# Nanobody swaps against Regulator of ribonuclease activity B

The target was Regulator of ribonuclease activity B from Pseudoalteromonas atlantica: MSTEEQAEWFEFNQETVEALIEDGSDSTKPHTIEYHFAGDDFDVLEKAAVDAFKAGFEVGDAEELMLDDGGTIFCFDAVVERLLDVDLINADTVKLLAIAQKQNVQFDGWGTYFIES

The starting nanobody, numbered sequentially like the target, was: EVQLLESGGGEVQPGGSLRLSCAASGFRFRIYPMSWYRQAPGKQREWVSTISRAGITFYAESVKGRFTISRDNAKNTLYLQMSSLRAEDTAVYYCARIGLGVSAADAEDEDLVWGQGTLVTVKP

Computed backbone of the complex, before any changes:
């Protein structure tokens, strides 16, 4: 994992938190944060899911998903409850990028549903 | 105001190439997954391609190997490079922004913001 890749994700995290707050989410309440992983090898992705679980995240089984055209991708989410706080999300991101590099899978950011005041 | 403005459509011969662009404004482009959809006359709108914020790309089977999605975050622009065009590729092509609450792989219609569309016609 390069310092440059990490810094880019920190910028994305800051912008994403700002966008969610601008769109109406209440940053003082816990959000269900879903970190996205994807890859073309089911068994490798399952190893990443095990690593995320050991790091303290809730994980589902890696799933084979059919795209709208019938194509295939394997995905799982690593899930945690956090305040919508960029420092907490950056700390999670450091751990999850290390897992993605170790297992040679893709970390694809995160999302959450809005929590209104 | 969120705006997506497609361009680059036009008439082309079978086997030809076109490059579509989608200029985005009014939002933080680089943090959103982006998609192309198309609608042929008399048909429902269908998914063509998606690119995630991290650059992971997904393609409909009908366009794999012929179309390439890309993005330029410095220019707030989404692209679709189309090659080996066929008559069945004739459609209005729409740029779409996927909401932050979904992954690029799981997007549903309700999570999308649409552009105005650009017409691609592949002549016989």
């Amino acid at each position: 994992m390069s310092t440059e890749e990490q810094a880019e994700w920190f910028e994305f995290n800051q912008e994403t938190v700002e966008a969610l707050i601008e769109d109406g989410s209440d940053s003082t309440k816990p959000h269900t944060i879903e970190y996205h992983f994807a890859g073309d090898d089911f068994d490798v992705l399952e190893k990443a899911a095990v690593d995320a679980f050991k790091a303290g995240f809730e994980v589902g089984d890696a799933e084979e998903l059919m795209l709208d055209d019938g194509g295939t991708i394997f995905c799982f989410d690593a899930v945690v409850e956090r305040l919508l706080d960029v420092d907490l999300i950056n700390a999670d991101t450091v751990k999850l990028l290390a897992i993605a590099q170790k297992q040679n899978v893709q970390f694809d950011g995160w999302g959450t549903y809005f929590i209104e005041s | 105001e969120v705006q997506l403005l497609e361009s680059g459509g036009g008439e082309v011969q079978p086997g030809g190439s076109l490059r579509l662009s989608c200029a985005a404004s009014g939002f933080r482009f680089r943090i959103y997954p982006m998609s192309w959809y198309r609608q042929a006359p008399g048909k429902q709108r269908e998914w063509v391609s998606t690119i995630s914020r991290a650059g992971i790309t997904f393609y409909a089977e009908s366009v794999k190997g012929r179309f390439t999605i890309s993005r330029d975050n410095a220019k707030n622009t989404l692209y679709l490079q189309m090659s080996s065009l066929r008559a069945e590729d004739t459609a209005v092509y729409y740029c779409a922004r996927i909401g932050l609450g979904v992954s690029a792989a799981d997007a549903e219609d309700e999570d999308l913001v649409w552009g105005q569309g650009t017409l691609v016609t592949v002549k016989p």

All structures were computed, so take every binding effect as a prediction, not a measurement.

## R28->D and I31->V

The R28->D, I31->V variant's affinity was estimated to be as poor as the starting design's. Neither had a reliable placement on the target, and these CDR1 swaps were dropped.

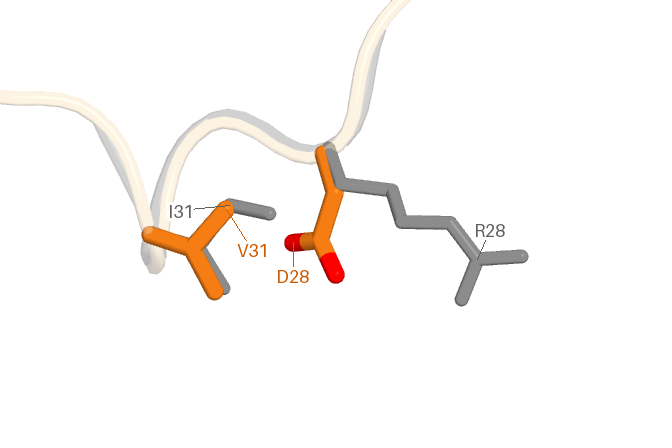
R28->D and I31->V, with old side chains gray and new ones orange; target residues, otherwise blue, are too distant to appear. Only one of the repeated predictions is pictured each time, with dashes for its possible hydrogen bonds; a bond that most other predictions lack is treated as absent in the text.

## I56->V and F58->Y

Consider I56->V with F58->Y, which improved predicted binding. The binder now settled into a defined position, with its CDR2 Y58 against target I73 and its V56 grazing target Q106. Either swap could have been responsible, and both entered the parent sequence.

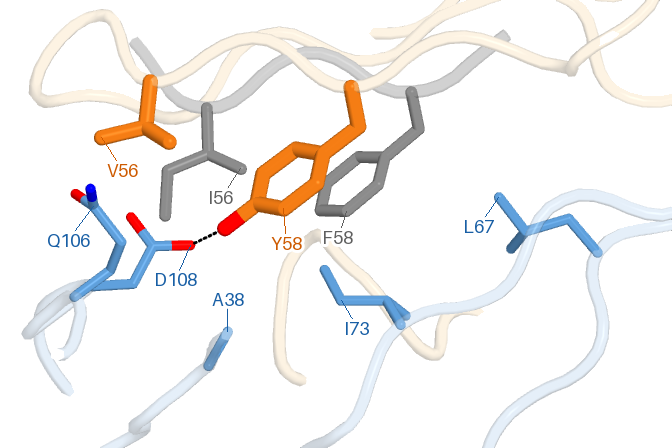
I56->V and F58->Y near target I73 and Q106.

## R30->H and A54->I

With R30->H and A54->I in place, the binder was predicted to underperform the parent sequence. Its R30 had formed salt bridges with target E11 and E15, and its A54 had rested on target W9. Lost charge or added bulk might explain why it no longer docked convincingly.

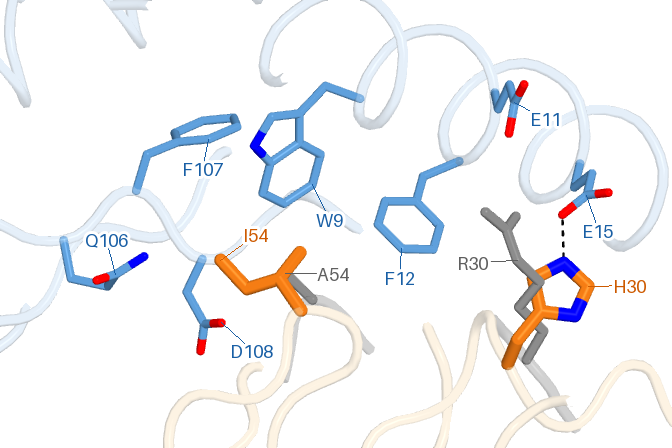
R30->H and A54->I near target W9, E11 and E15.

## I31->R and A104->N

The I31->R, A104->N variant's estimated affinity was below the parent sequence's. Binder I31 had leaned on target E15, while A104, in CDR3, had brushed target D108. Both nonpolar side chains became polar, but the variant's uncertain placement left the cause open.

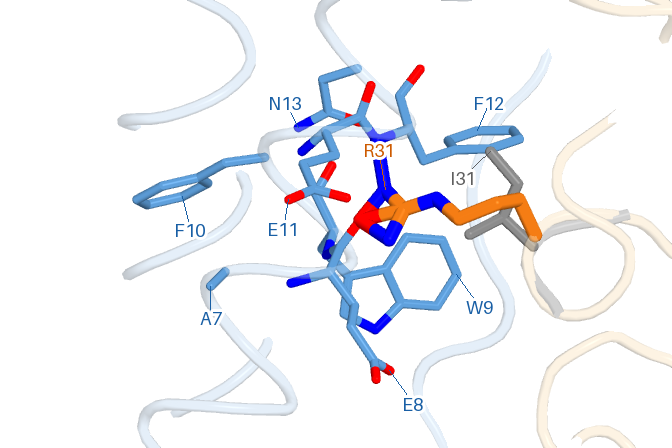
I31->R near target W9, E11 and F12, with the old binder overlaid on the new pose.

## A54->F and A105->T

Take A54->F with A105->T, which weakened modelled binding and left no dependable pose. The binder's A54 had met target W9, and its A105 had skimmed target L65, L67 and I73. Either larger replacement may have lacked room.

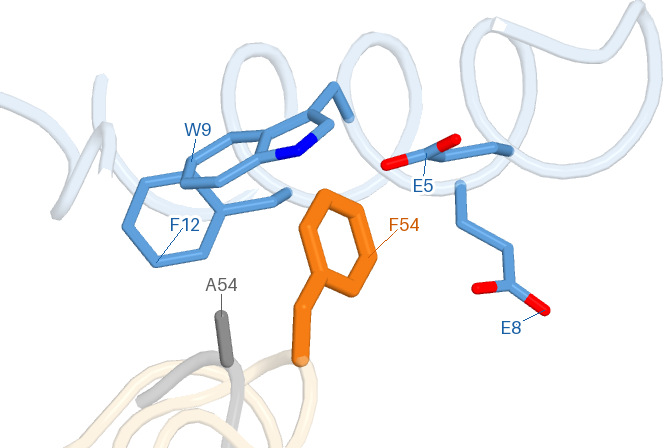
A54->F near target W9 and F12.

## R53->Q and A105->P

With R53->Q and A105->P, the binder was predicted to outperform the parent sequence, and both swaps were kept. Binder position 53 traded a hydrogen bond to target T16 for packing on target F12. Its I31 also gained those two residues, while its R30 left F12. Proline 105 made only light contact, but may have stiffened CDR3. The two contributions could not be separated.

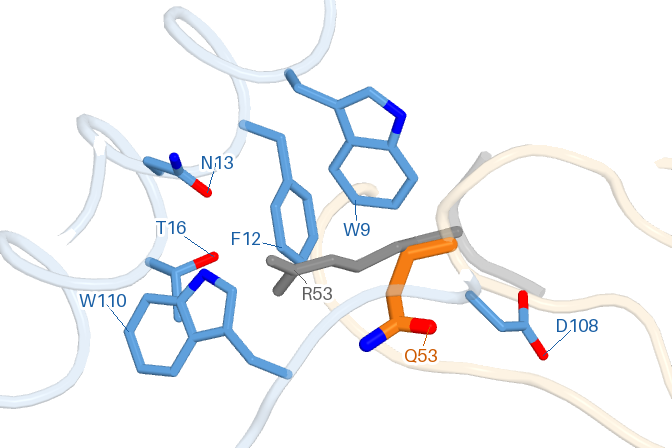
R53->Q near target F12, T16 and W110.

## R30->V and A54->W

The R30->V, A54->W variant's affinity was estimated to be far below the parent sequence's, with no clear docking position. Valine could not replace arginine's salt bridges to target E11 and E15, and tryptophan plausibly crowded target W9.

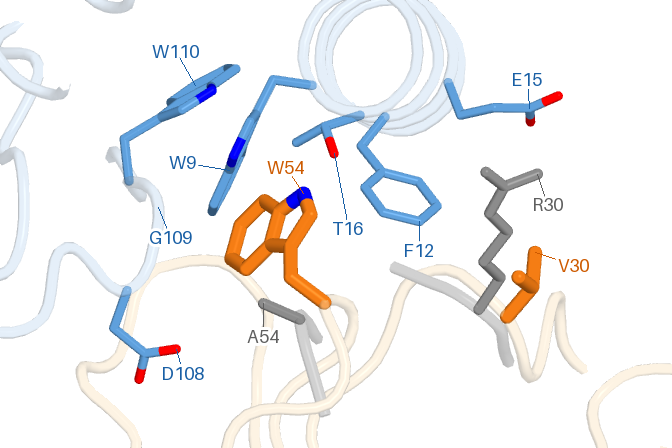
R30->V and A54->W near target W9, F12 and E15.

## I31->R and A54->F

Consider I31->R with A54->F, which sharply worsened predicted binding. The binder's I31 had nestled against F12, E15 and T16 on a target helix, with its A54 on nearby W9. Larger side chains may have disrupted that fit, though no trustworthy pose showed how.

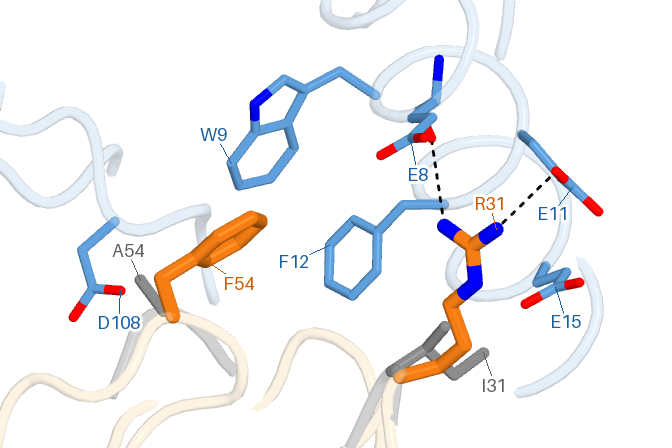
I31->R and A54->F near target W9, F12 and E15, with the old binder overlaid on the new pose.

## Y32->K and D106->W

Carrying Y32->K and D106->W, the binder fell short of the parent sequence in predicted binding. Its W106 kept target L65 and added A38 and I73, while its K32 lost tyrosine's faint touch on target D23. The binder shifted, breaking its R28 salt bridge to target E18 and its I31 packing on target F12 and E15. Those CDR1 losses may have outweighed the new hydrophobic contacts.

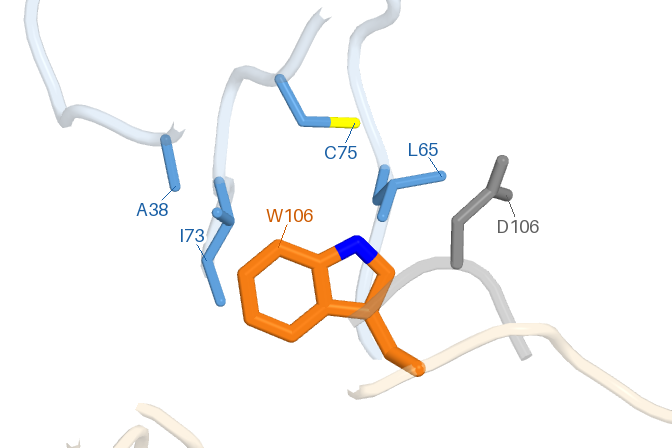
D106->W near target A38, L65 and I73.

## R28->T and A54->G

The R28->T, A54->G variant's estimated affinity was close to that of the parent sequence, which was retained. Threonine gave up arginine's salt bridges to target E18 and E22. As the pose shifted, glycine exchanged packing on target W9 for backbone hydrogen bonds to target Q106 and D108. A loss and a gain may have cancelled.

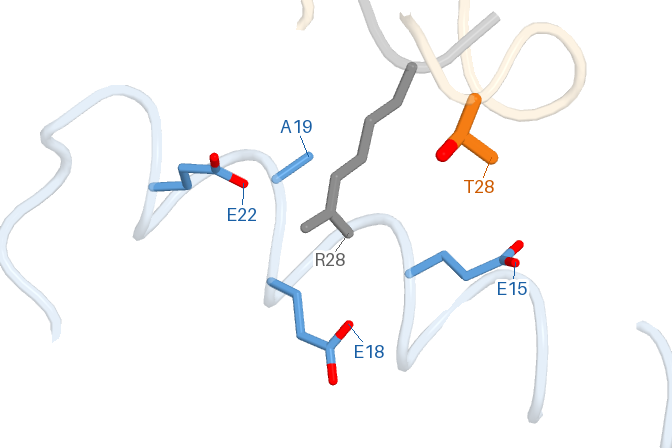
R28->T near target E15, E18 and E22.

## I31->T and G101->Y

Take I31->T with G101->Y, which greatly weakened computed binding and left the docking unresolved. Threonine offered the target helix less hydrophobic surface. Binder G101 had lightly touched target E34, G111, T112 and Y113, where a tyrosine ring may not have fitted.

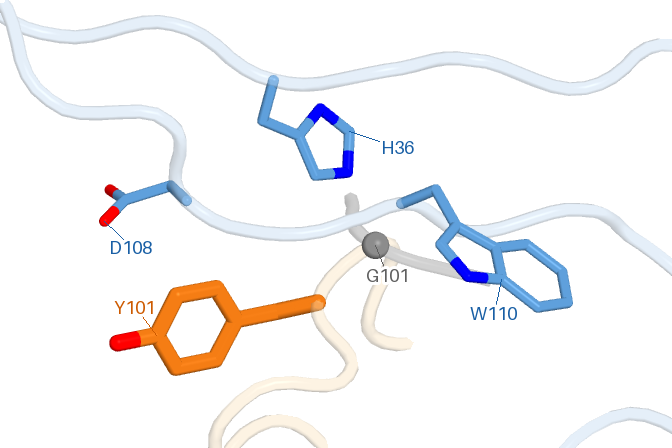
G101->Y near target H36, D108 and W110, with the old binder overlaid on the new pose.

## A54->G and A104->P

With A54->G and A104->P in place, the binder was predicted to far outperform the parent sequence, and it became the new parent. Its G54 again hydrogen-bonded to target Q106 and D108, perhaps because losing the methyl group let the backbone approach. Its P104 packed against target H36, where alanine had only grazed D108. Binder Y58 lost a hydrogen bond to target D108, but neighbouring Y59 paired backbones with target M66. Unlike the earlier glycine variant, this one kept R28, although neither swap was tested alone.

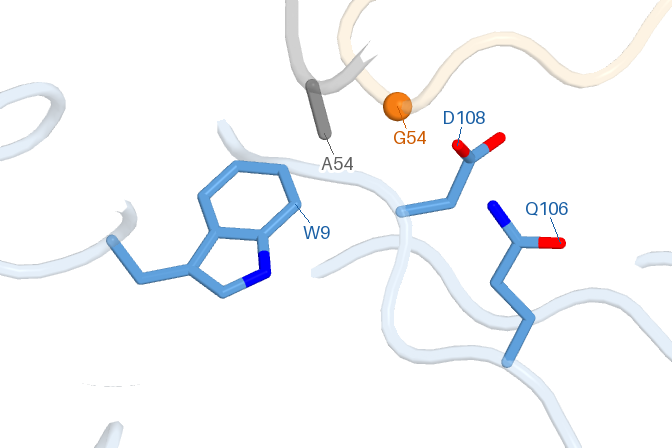
A54->G near target W9, Q106 and D108.

## R28->T and Q53->R

The R28->T, Q53->R variant's estimated affinity fell far below the parent sequence's, and its placement became uncertain. Threonine again removed the charge that paired with target E18 and E22. Binder Q53 had fitted against target F12 and G109 and hydrogen-bonded to the W110 backbone, an arrangement the longer arginine may have disturbed.

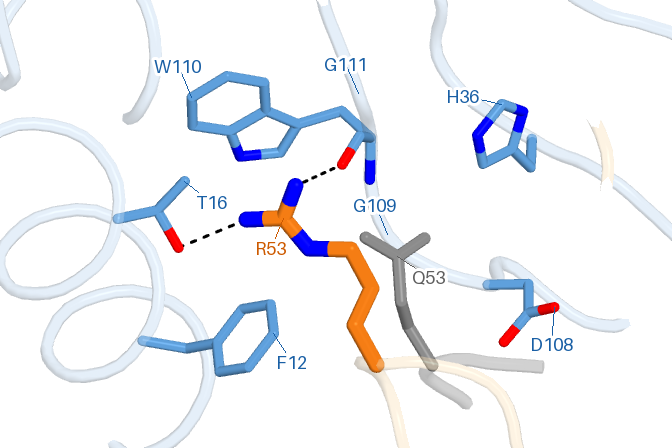
Q53->R near target F12, G109 and W110.

## Q53->R and V56->I

Consider Q53->R with V56->I, which made predicted binding much worse. Arginine kept target F12 and the W110 backbone bond but lost G109, while isoleucine traded target A38 for Q106. Despite new contacts elsewhere, hydrogen bonds from binder G54 to target Q106 and from binder Y59 to target M66 disappeared. The extra bulk may have displaced the CDR2 backbone.

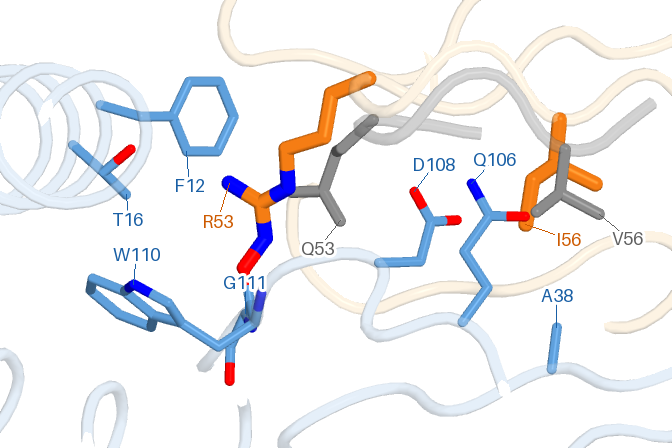
Q53->R and V56->I near target F12, A38, Q106 and W110.

## Q53->F and L100->S

With Q53->F and L100->S, the binder was expected to trail the parent sequence by far, and it lacked a credible pose. Phenylalanine had no side-chain donor for the target's W110 backbone. Binder L100 had covered target L20 and paired backbones with T112, and serine probably sacrificed that hydrophobic packing.

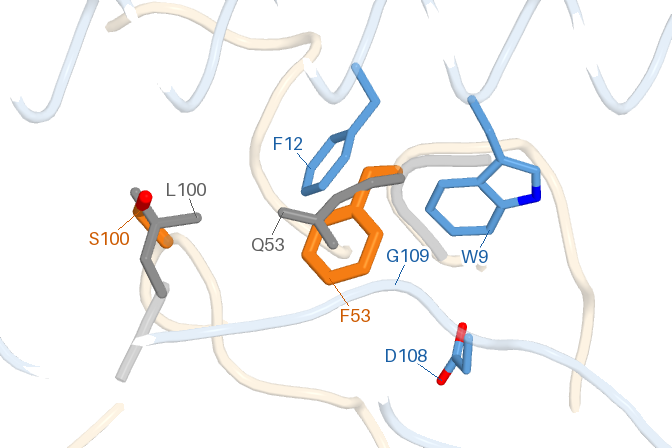
Q53->F and L100->S with target W9, F12 and G109, the old binder overlaid on the new pose.

## R28->F and S103->K

The R28->F, S103->K variant's affinity was estimated to be far lower than the parent sequence's, with no settled placement. Phenylalanine could not form salt bridges with target E18 and E22. Binder S103 had hydrogen-bonded to target D77, and lysine, despite its complementary charge, may have been too long there.

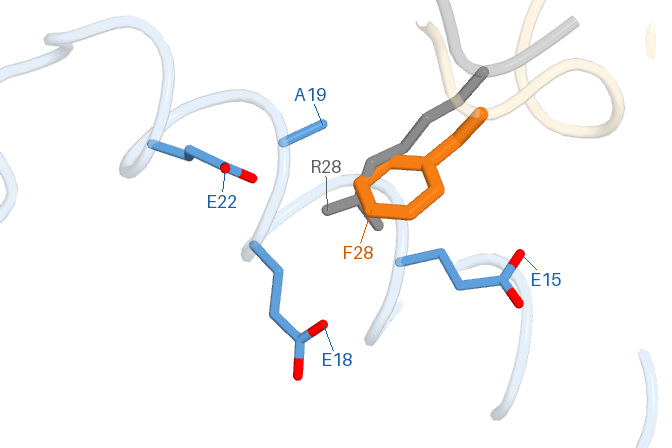
R28->F near target E15, E18 and E22.

## S52->G and V56->I

Take S52->G with V56->I, which left predicted binding about level and was not adopted. Glycine lost serine's hydrogen bond to target D108, but the binder's backbone at positions 54 to 56 made new bonds to that residue, possibly compensating. Isoleucine kept target A38 and added I73 and Q106. Its tolerance here hinted that Q53->R had been the larger problem in their earlier pairing.

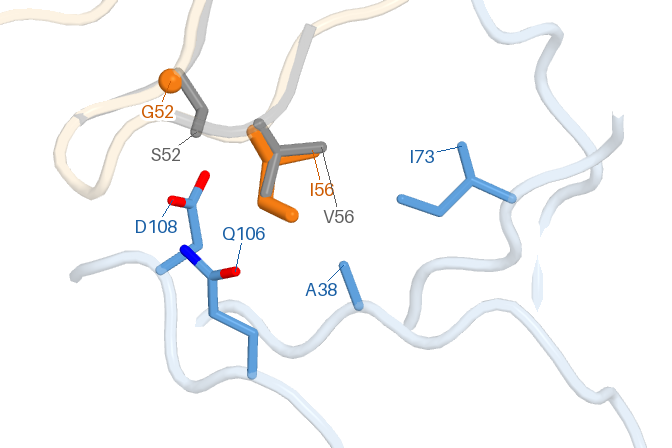
S52->G and V56->I near target A38, I73, Q106 and D108.

## What the predictions favored

The best design, far ahead of the start in predicted binding, carried R53->Q, A54->G, I56->V, F58->Y, A104->P and A105->P: EVQLLESGGGEVQPGGSLRLSCAASGFRFRIYPMSWYRQAPGKQREWVSTISQGGVTYYAESVKGRFTISRDNAKNTLYLQMSSLRAEDTAVYYCARIGLGVSPPDAEDEDLVWGQGTLVTVKP

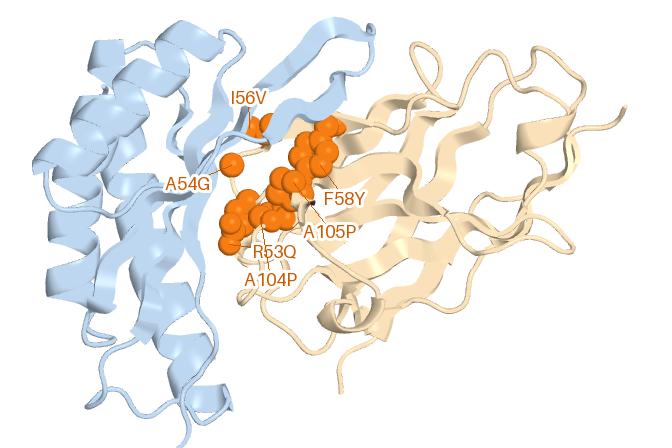
The final complex, target pale blue and binder pale orange, with side chains changed from the start as orange spheres.

Along the target's acidic helix, the predictions favored arginine at binder position 28, facing E18 and E22, and hydrophobic isoleucine at 31, against F12, E15 and T16. In CDR2 they favored a neutral hydrogen-bonding glutamine at 53, glycine at 54 beside target Q106 and D108, and an aliphatic residue at 56. Binder Y58 lay on target L65, while binder Y59 and G65 paired backbones with target M66 and D68.

In CDR3, the preferred design placed leucine 100 on target L20, a small hydroxyl at 103 by target D77, and prolines 104 and 105 on target H36 and L65.

Because swaps came in pairs, these preferences remained inferences. The predictions argued against removing the binder's arginines at 28 and 30, replacing its I31, or adding bulk at 53, 54, 101 or 103.